The target was a putative signal-transduction protein with CBS domains from Maricaulis.

Target sequence: MIVDAILRSKGRDVITIREMATLEEAARLLDSHAIGALLVEDGAGRPIAVLSERDLVREMALHGAACLQRPVAQALTQAFVVAGRDIQLNALMVLMTERRVRHVPILEGEQLLGIISIGDVVKAKIADMEAETAALQAYIRS

Starting minibinder sequence: MDDEDKEFKEFLKRQYEKFKEAGFNLPAEFFEELLFMFQEDGLSASDFDRDTLEALKKFARLPAELIERLKRRRRRRRRRR

Structure prediction before any mutation:
Amino acid sequence: MIVDAILRSKGRDVITIREMATLEEAARLLDSHAIGALLVEDGAGRPIAVLSERDLVREMALHGAACLQRPVAQALTQAFVVAGRDIQLNALMVLMTERRVRHVPILEGEQLLGIISIGDVVKAKIADMEAETAALQAYIRS
Amino acid sequence: MDDEDKEFKEFLKRQYEKFKEAGFNLPAEFFEELLFMFQEDGLSASDFDRDTLEALKKFARLPAELIERLKRRRRRRRRRR
């Protein structure tokens, strides 16, 4: 429910990349779409990982510009962390913190519903806390 | 850590301490989690768009007003007793 609201607000379009595509191709997609992460798919089109700008920065630090010719598959260092559509907002933030990920794909079965970032979670938590603050202010006035 | 990240980290620490002292546990825990991610997980101000950063700063100001109203209500109640 909370996840559905976030996905409706930000849109459901997810930019994907094949695991055998190059990091240069990944960089172009991230830049051209002004996004921080891509969903990585295997040869069958199944989601297998998230590739982020941070992953690209790490590859550049390790291998220099030669990393751009390497496949996306060789840059994946994080476990594939996903969640279902019924995950609660606090649980999603805890998941991101404990698993050290900034983007979590939302799946229902094998269907990708979208990707939620730490920024999306923070924005939603602010909205929740603002509603609670407003309710308290109304109570105090009464 | 660049200047923007230093400022954002200090902002988060100030909000955590402010809400902790005032007894607003949910906001305090929220800012504590963000501060932890900055210190331990390499979270950066660049992980947030401008709208989100502005919303965070705006939200931080609202509890300050509420804190002052609560202090004023306590003074009024004491005078009535």

All structures and outcomes here were computed, so they reflect predicted interfaces rather than measured affinities.

With F30M, predicted binding held steady. F30, in binder helix 2, had rested against target M93, V122, K125, I126 and M129. Methionine kept all but V122, which binder L34 picked up, so a flexible nonpolar side chain seemed an adequate substitute for the ring. The starting design remained the incumbent.

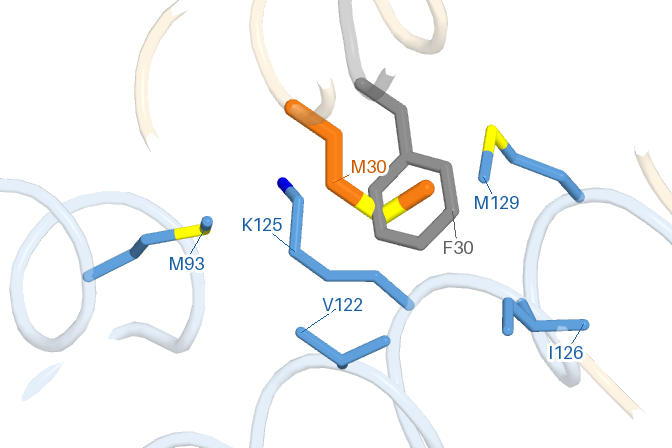
F30M, with the old side chain in gray, the new one in orange, and target M93, V122, K125, I126 and M129 in blue. Throughout, dashed lines are the polar contacts of just the one model drawn; some don't hold up in repeat predictions, and the text doesn't count them.

Introduced into the binder, P63V improved the predicted affinity. The proline in helix 3 had no stable target contact, and valine only grazed target T133, while binder M37 gained contact with target T97. These shifts explained little, though removing a proline may have steadied the helix. This candidate became the incumbent.

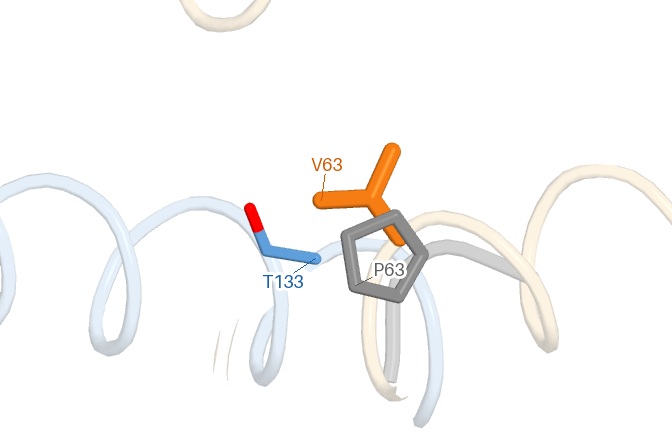
P63V beside target T133.

The K6R and E40R candidate was predicted to bind about the same, and was set aside. Position 6, in helix 1, stayed out of the interface. R40, in helix 2, reached the backbone of target T97 with a new hydrogen bond but also lay against the like-charged target R100, so attraction and repulsion may have cancelled.

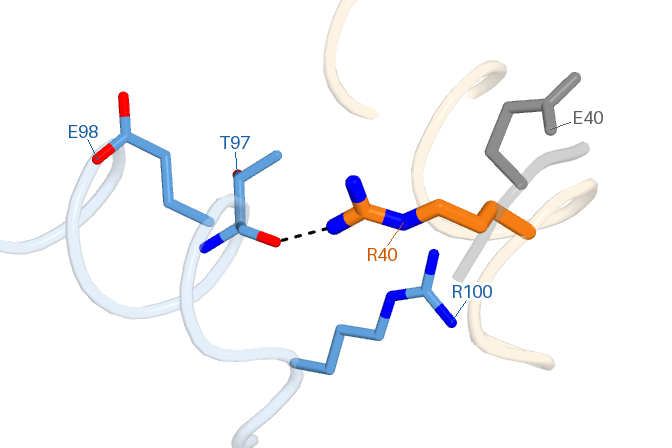
E40R near target T97, E98 and R100.

With E33Q, E40R and D41A, all in helix 2, modelled binding improved. Q33 kept its contact with target M93 and added a hydrogen bond to T97. D41A traded a salt bridge with target R100 for simple packing, and binder R40 sat near that same arginine. Binder M37 also reached target M96. Closer packing may have outweighed the poorer charge pairing, but no swap could be credited alone. All three entered the incumbent.

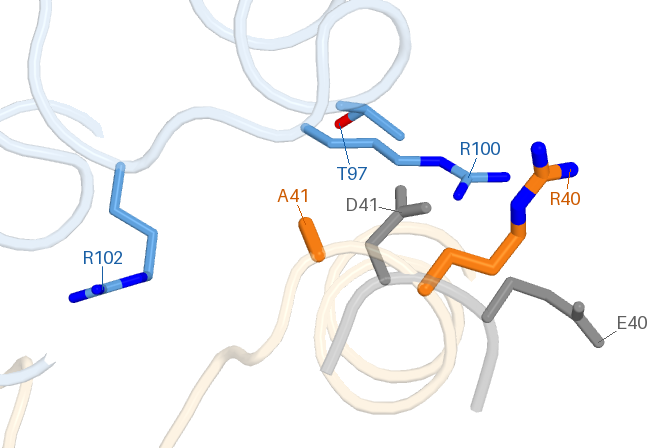
D41A and E40R near target T97, R100 and R102.

Introduced together, L34A and L56I severely compromised the predicted affinity and were dropped. L34 in helix 2 had touched target M93, and L56 in helix 3 had touched target I126. The candidate had no reliable placement on the target, so lost hydrophobic support was only a plausible cause.

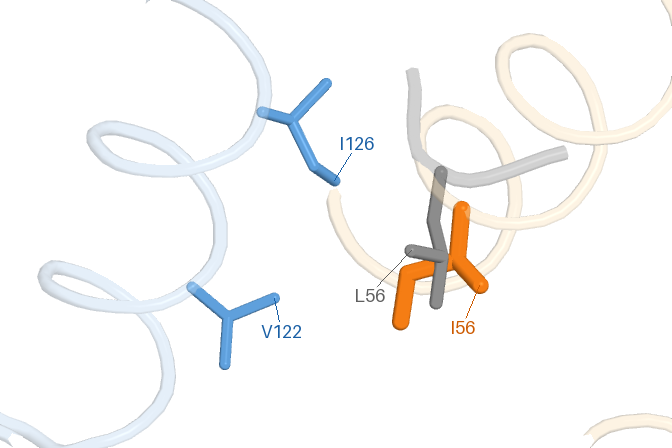
L56I beside target V122 and I126.

The L56V candidate was expected to bind about as well as the incumbent, which stayed. Valine met target I126 as leucine had, and binder Q33 lost its hydrogen bond to target T97 at no evident cost. Tolerance of a branched replacement here suggested that L34A had been the more damaging swap in the previous pair.

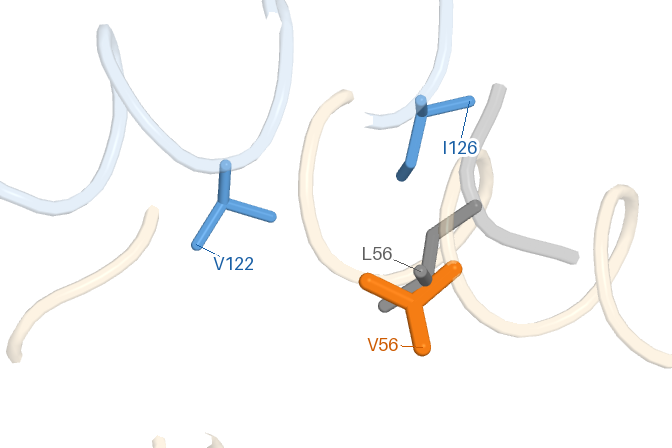
L56V beside target V122 and I126.

With Q33Y, M37I and D47Y, predicted binding weakened greatly. Y33 still hydrogen-bonded to target T97, but I37 lost methionine's reach to target M96 and I118. In the binder's loop, Y47 lay against target R102 and I118 without aspartate's salt bridges to target R54 and R102. Either loss could have mattered, and none of the swaps was kept.

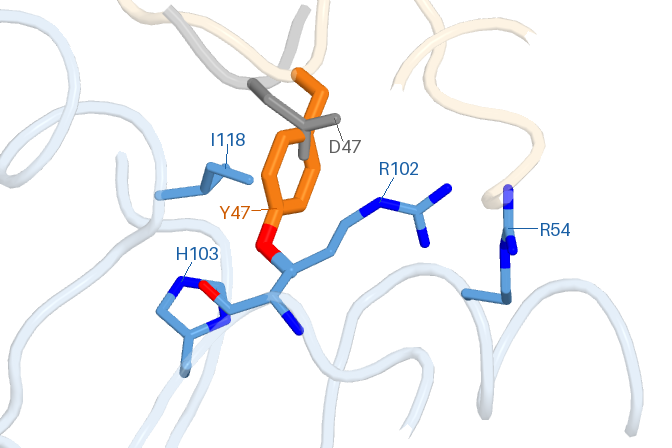
D47Y among target R54, R102, H103 and I118.

Introduced alone, D47L compromised the modelled affinity and was discarded. Leucine touched target R102 but could not pair with its charge or that of target R54. A new salt bridge from binder D49 to target K123 did not make up the difference, suggesting that the arginine patch favored an acid at binder position 47.

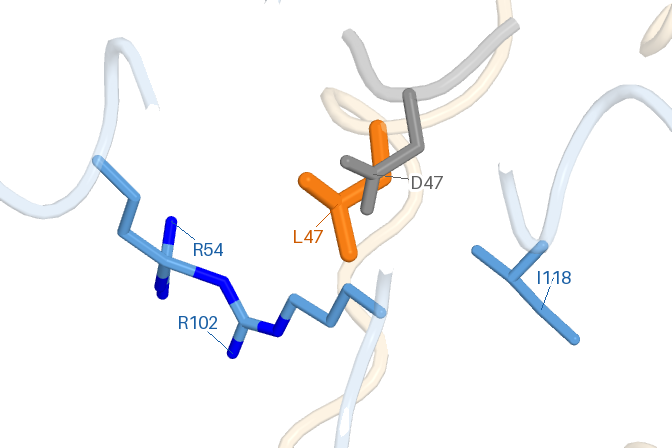
D47L near target R54, R102 and I118.

As for the F30W candidate, it was predicted to bind worse and was not kept. Tryptophan held target K125 and M129 but lost M93 and I126, which both phenylalanine and methionine had reached. The larger ring probably could not settle into the same space.

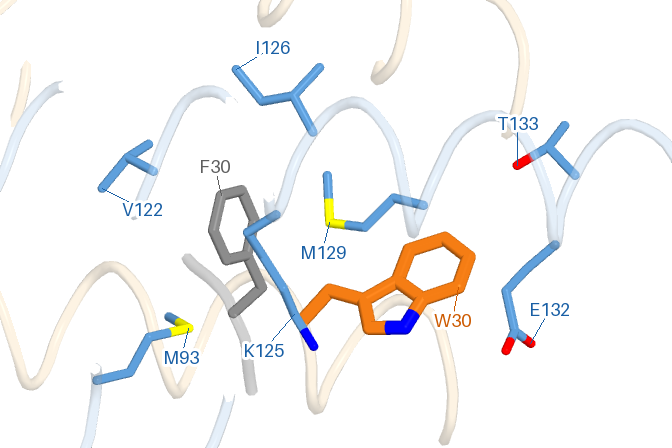
F30W among target M93, V122, K125, I126 and M129.

With L26R, computed binding improved. Leucine, in helix 2, had only brushed target E132, whereas arginine formed a salt bridge with it, and neighboring binder P27 came against target M129. The new charge pair apparently outweighed the nearness of the positive target K125. This candidate became the incumbent.

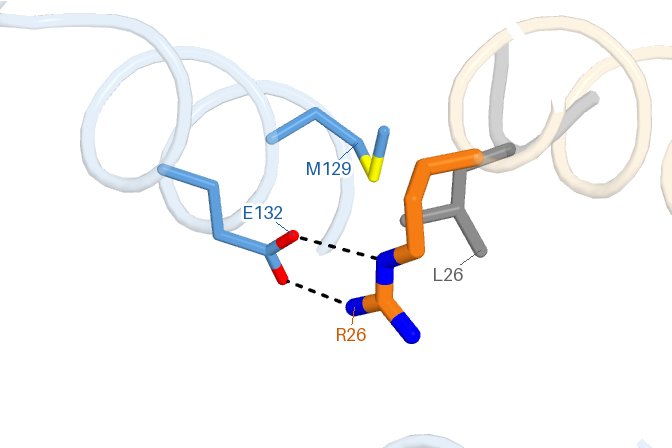
L26R beside target M129 and E132.

Introduced into the binder's loop, F48D sharply lowered the predicted affinity and was rejected. Phenylalanine had covered target G119 and V122, while aspartate found no lasting partner. Binder L34 also lost target V122, and binder M37 lost target M93 and M96. A short, charged side chain seemed to unsettle the whole nonpolar cluster.

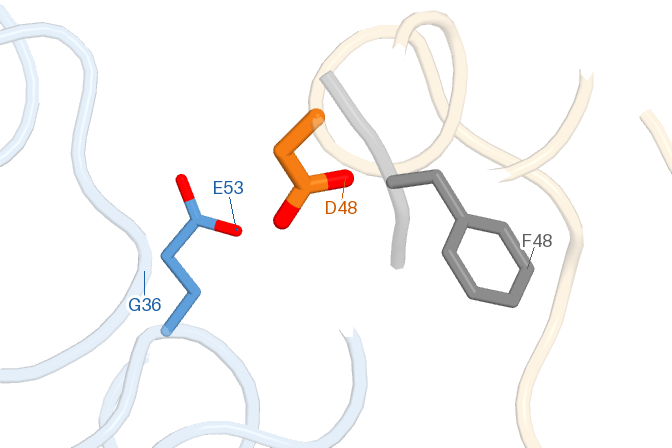
F48D with target G36 and E53, the old binder overlaid on the new pose.

The candidate carrying F30Q, L34A and L56V was predicted to bind far worse, leaving the incumbent in place. The original residues had together covered target V122, K125, I126 and M129, and no trustworthy arrangement emerged without them. Since L56V alone had been tolerated, suspicion fell on the polar Q30, the small A34, or both.

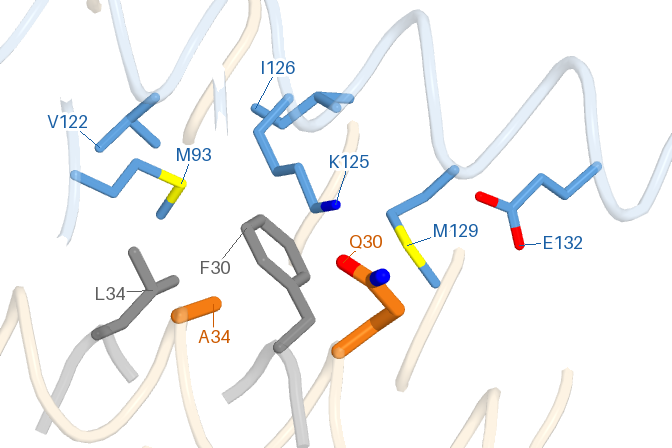
F30Q and L34A overlaid on the earlier design's pose, near target M93, V122, K125, I126 and M129.

With L62M and R69E, both in helix 3, predicted binding improved. L62 had skimmed target T133 and Q137, and methionine sat more firmly on T133. R69 had grazed target I140, while glutamate made no steady contact. Better packing at position 62 was plausible, but a benefit from the charge reversal could not be excluded. Both swaps joined the incumbent.

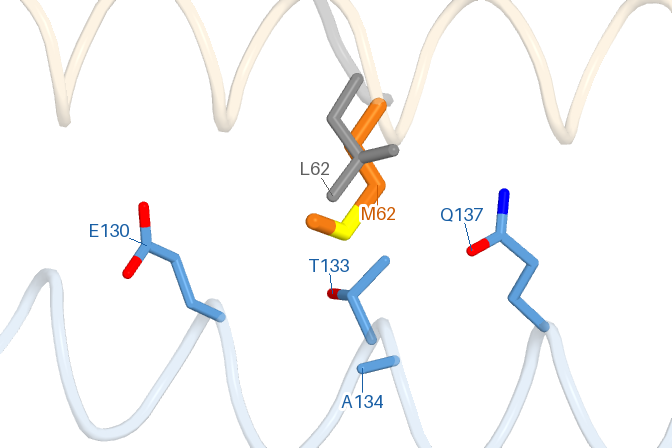
L62M near target E130, T133, A134 and Q137.

Introduced into helix 2, M37L conserved the expected affinity and was not adopted. Leucine kept target M96 and I118, gave up M93 and V122, and added T97. Its similar nonpolar bulk apparently filled the site well enough.

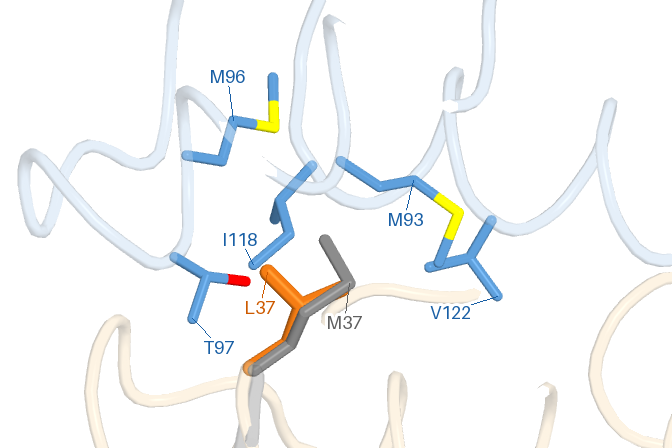
M37L among target M93, M96, T97, I118 and V122.

The R50D candidate was modelled as binding about the same, so the incumbent stood. Neither side chain at this helix 3 position engaged the target, which probably explained the indifference to a reversed charge.

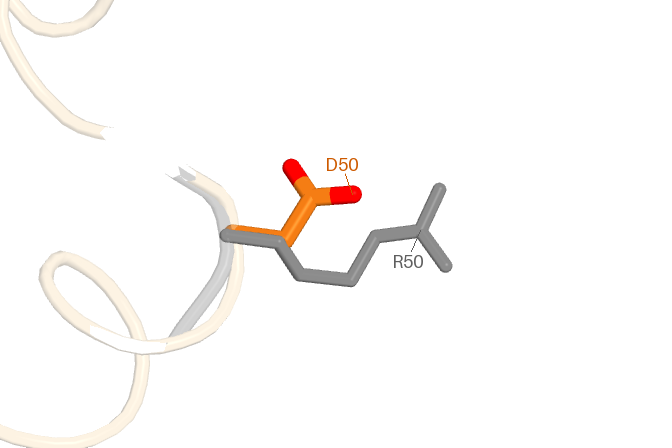
R50D, with no target residue close enough to draw.

With F36D, A55E and F59Y, predicted binding held steady. In helix 2, D36 leaned on target T97, which phenylalanine had scarcely reached. In helix 3, E55 pressed closer to target E130 than alanine had, bringing like charges together, and Y59 preserved the ring's contacts with target M129 and E130. Small gains and costs may have balanced, and the incumbent was unchanged.

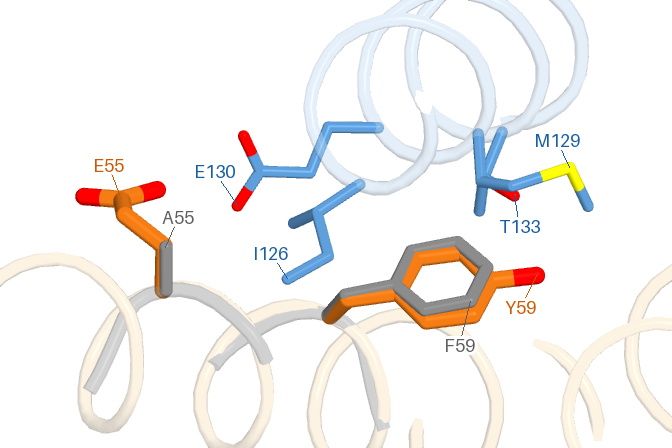
F59Y and A55E near target I126, M129, E130 and T133.

Introduced together, K58R and F59Y conserved the computed affinity and were not carried forward. Unlike the lysine, R58 in helix 3 formed a salt bridge with target E130, while Y59 packed as phenylalanine had. The bridge brought no evident gain, perhaps because water competes for exposed charges.

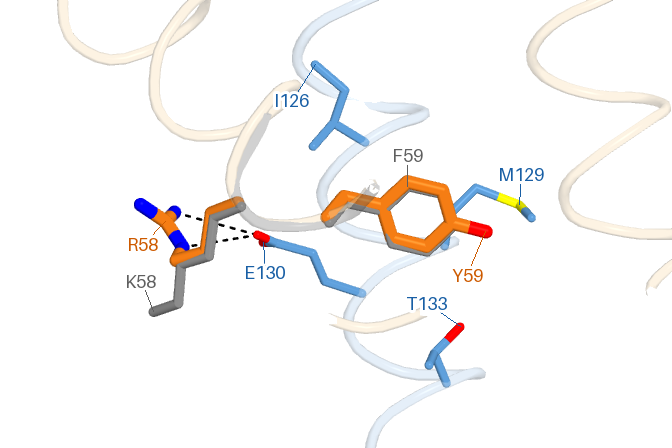
F59Y and K58R near target I126, M129, E130 and T133.

The candidate with only F59Y was predicted to bind about the same and was left aside. Tyrosine retained target M129 and E130, and binder M62 gained target A134. The ring appeared to do the work, with the hydroxyl adding little.

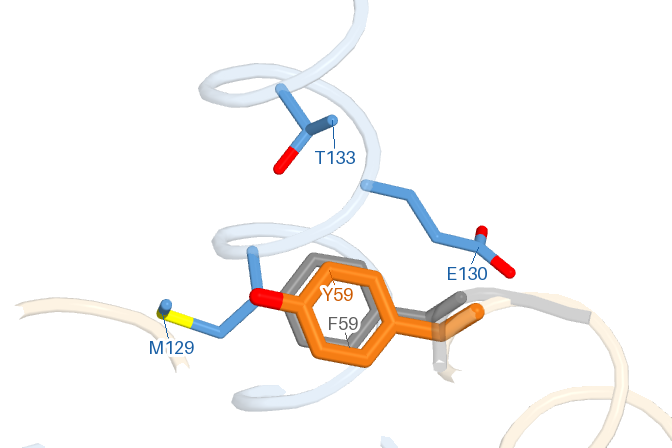
F59Y beside target M129, E130 and T133.

With M37L, F48L and A55E, modelled binding held steady, and the incumbent stayed. L37 again met target M96, T97 and I118, binder E55 sat near the like-charged target E130, and binder L66 lost target L136 and I140. L48 kept phenylalanine's contact with target V122, as aspartate had not, suggesting that this position needed hydrophobic bulk more than a ring.

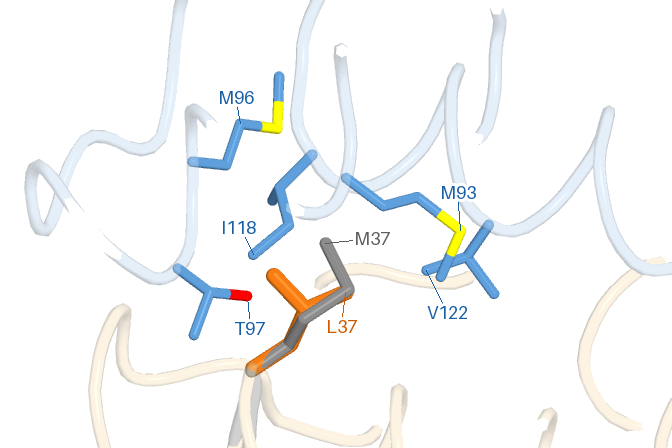
M37L among target M93, M96, T97, I118 and V122.

The best design was the incumbent established by L62M and R69E, which also carried L26R, E33Q, E40R, D41A and P63V. It was predicted to bind far better than the start, with a confidently modelled interface.

Final sequence: MDDEDKEFKEFLKRQYEKFKEAGFNRPAEFFEQLLFMFQRAGLSASDFDRDTLEALKKFARMVAELIEELKRRRRRRRRRR

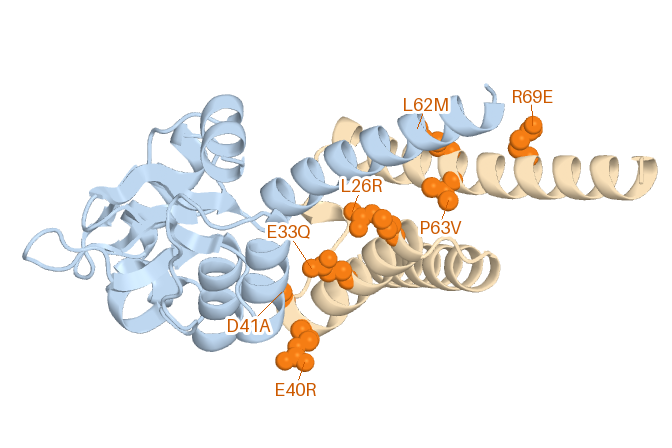
The final complex, with the target in pale blue, the binder in pale orange and side chains that differ from the start as orange spheres.

Overall, the predictions favored a hydrophobic binder face, built from F30, L34, M37, L43, F48, L56 and F59, against target M93, M96, I118, V122, I126 and M129. Binder M62, L66 and L70 extended it along the target helix from T133 to I140. Similar side chains were tolerated: methionine at binder position 30, leucine at 37 and 48, valine at 56 and tyrosine at 59. Around that face, the predictions preferred aspartate at 47 opposite target R102, arginine at 26 opposite target E132, and valine over proline at 63. Binder Q33, R40 and A41 were favored as a group, as were M62 and E69. The swaps to avoid were those that put tryptophan at 30, placed an acid at 48 or removed the acid at 47, and probably also shrinking L34 to alanine.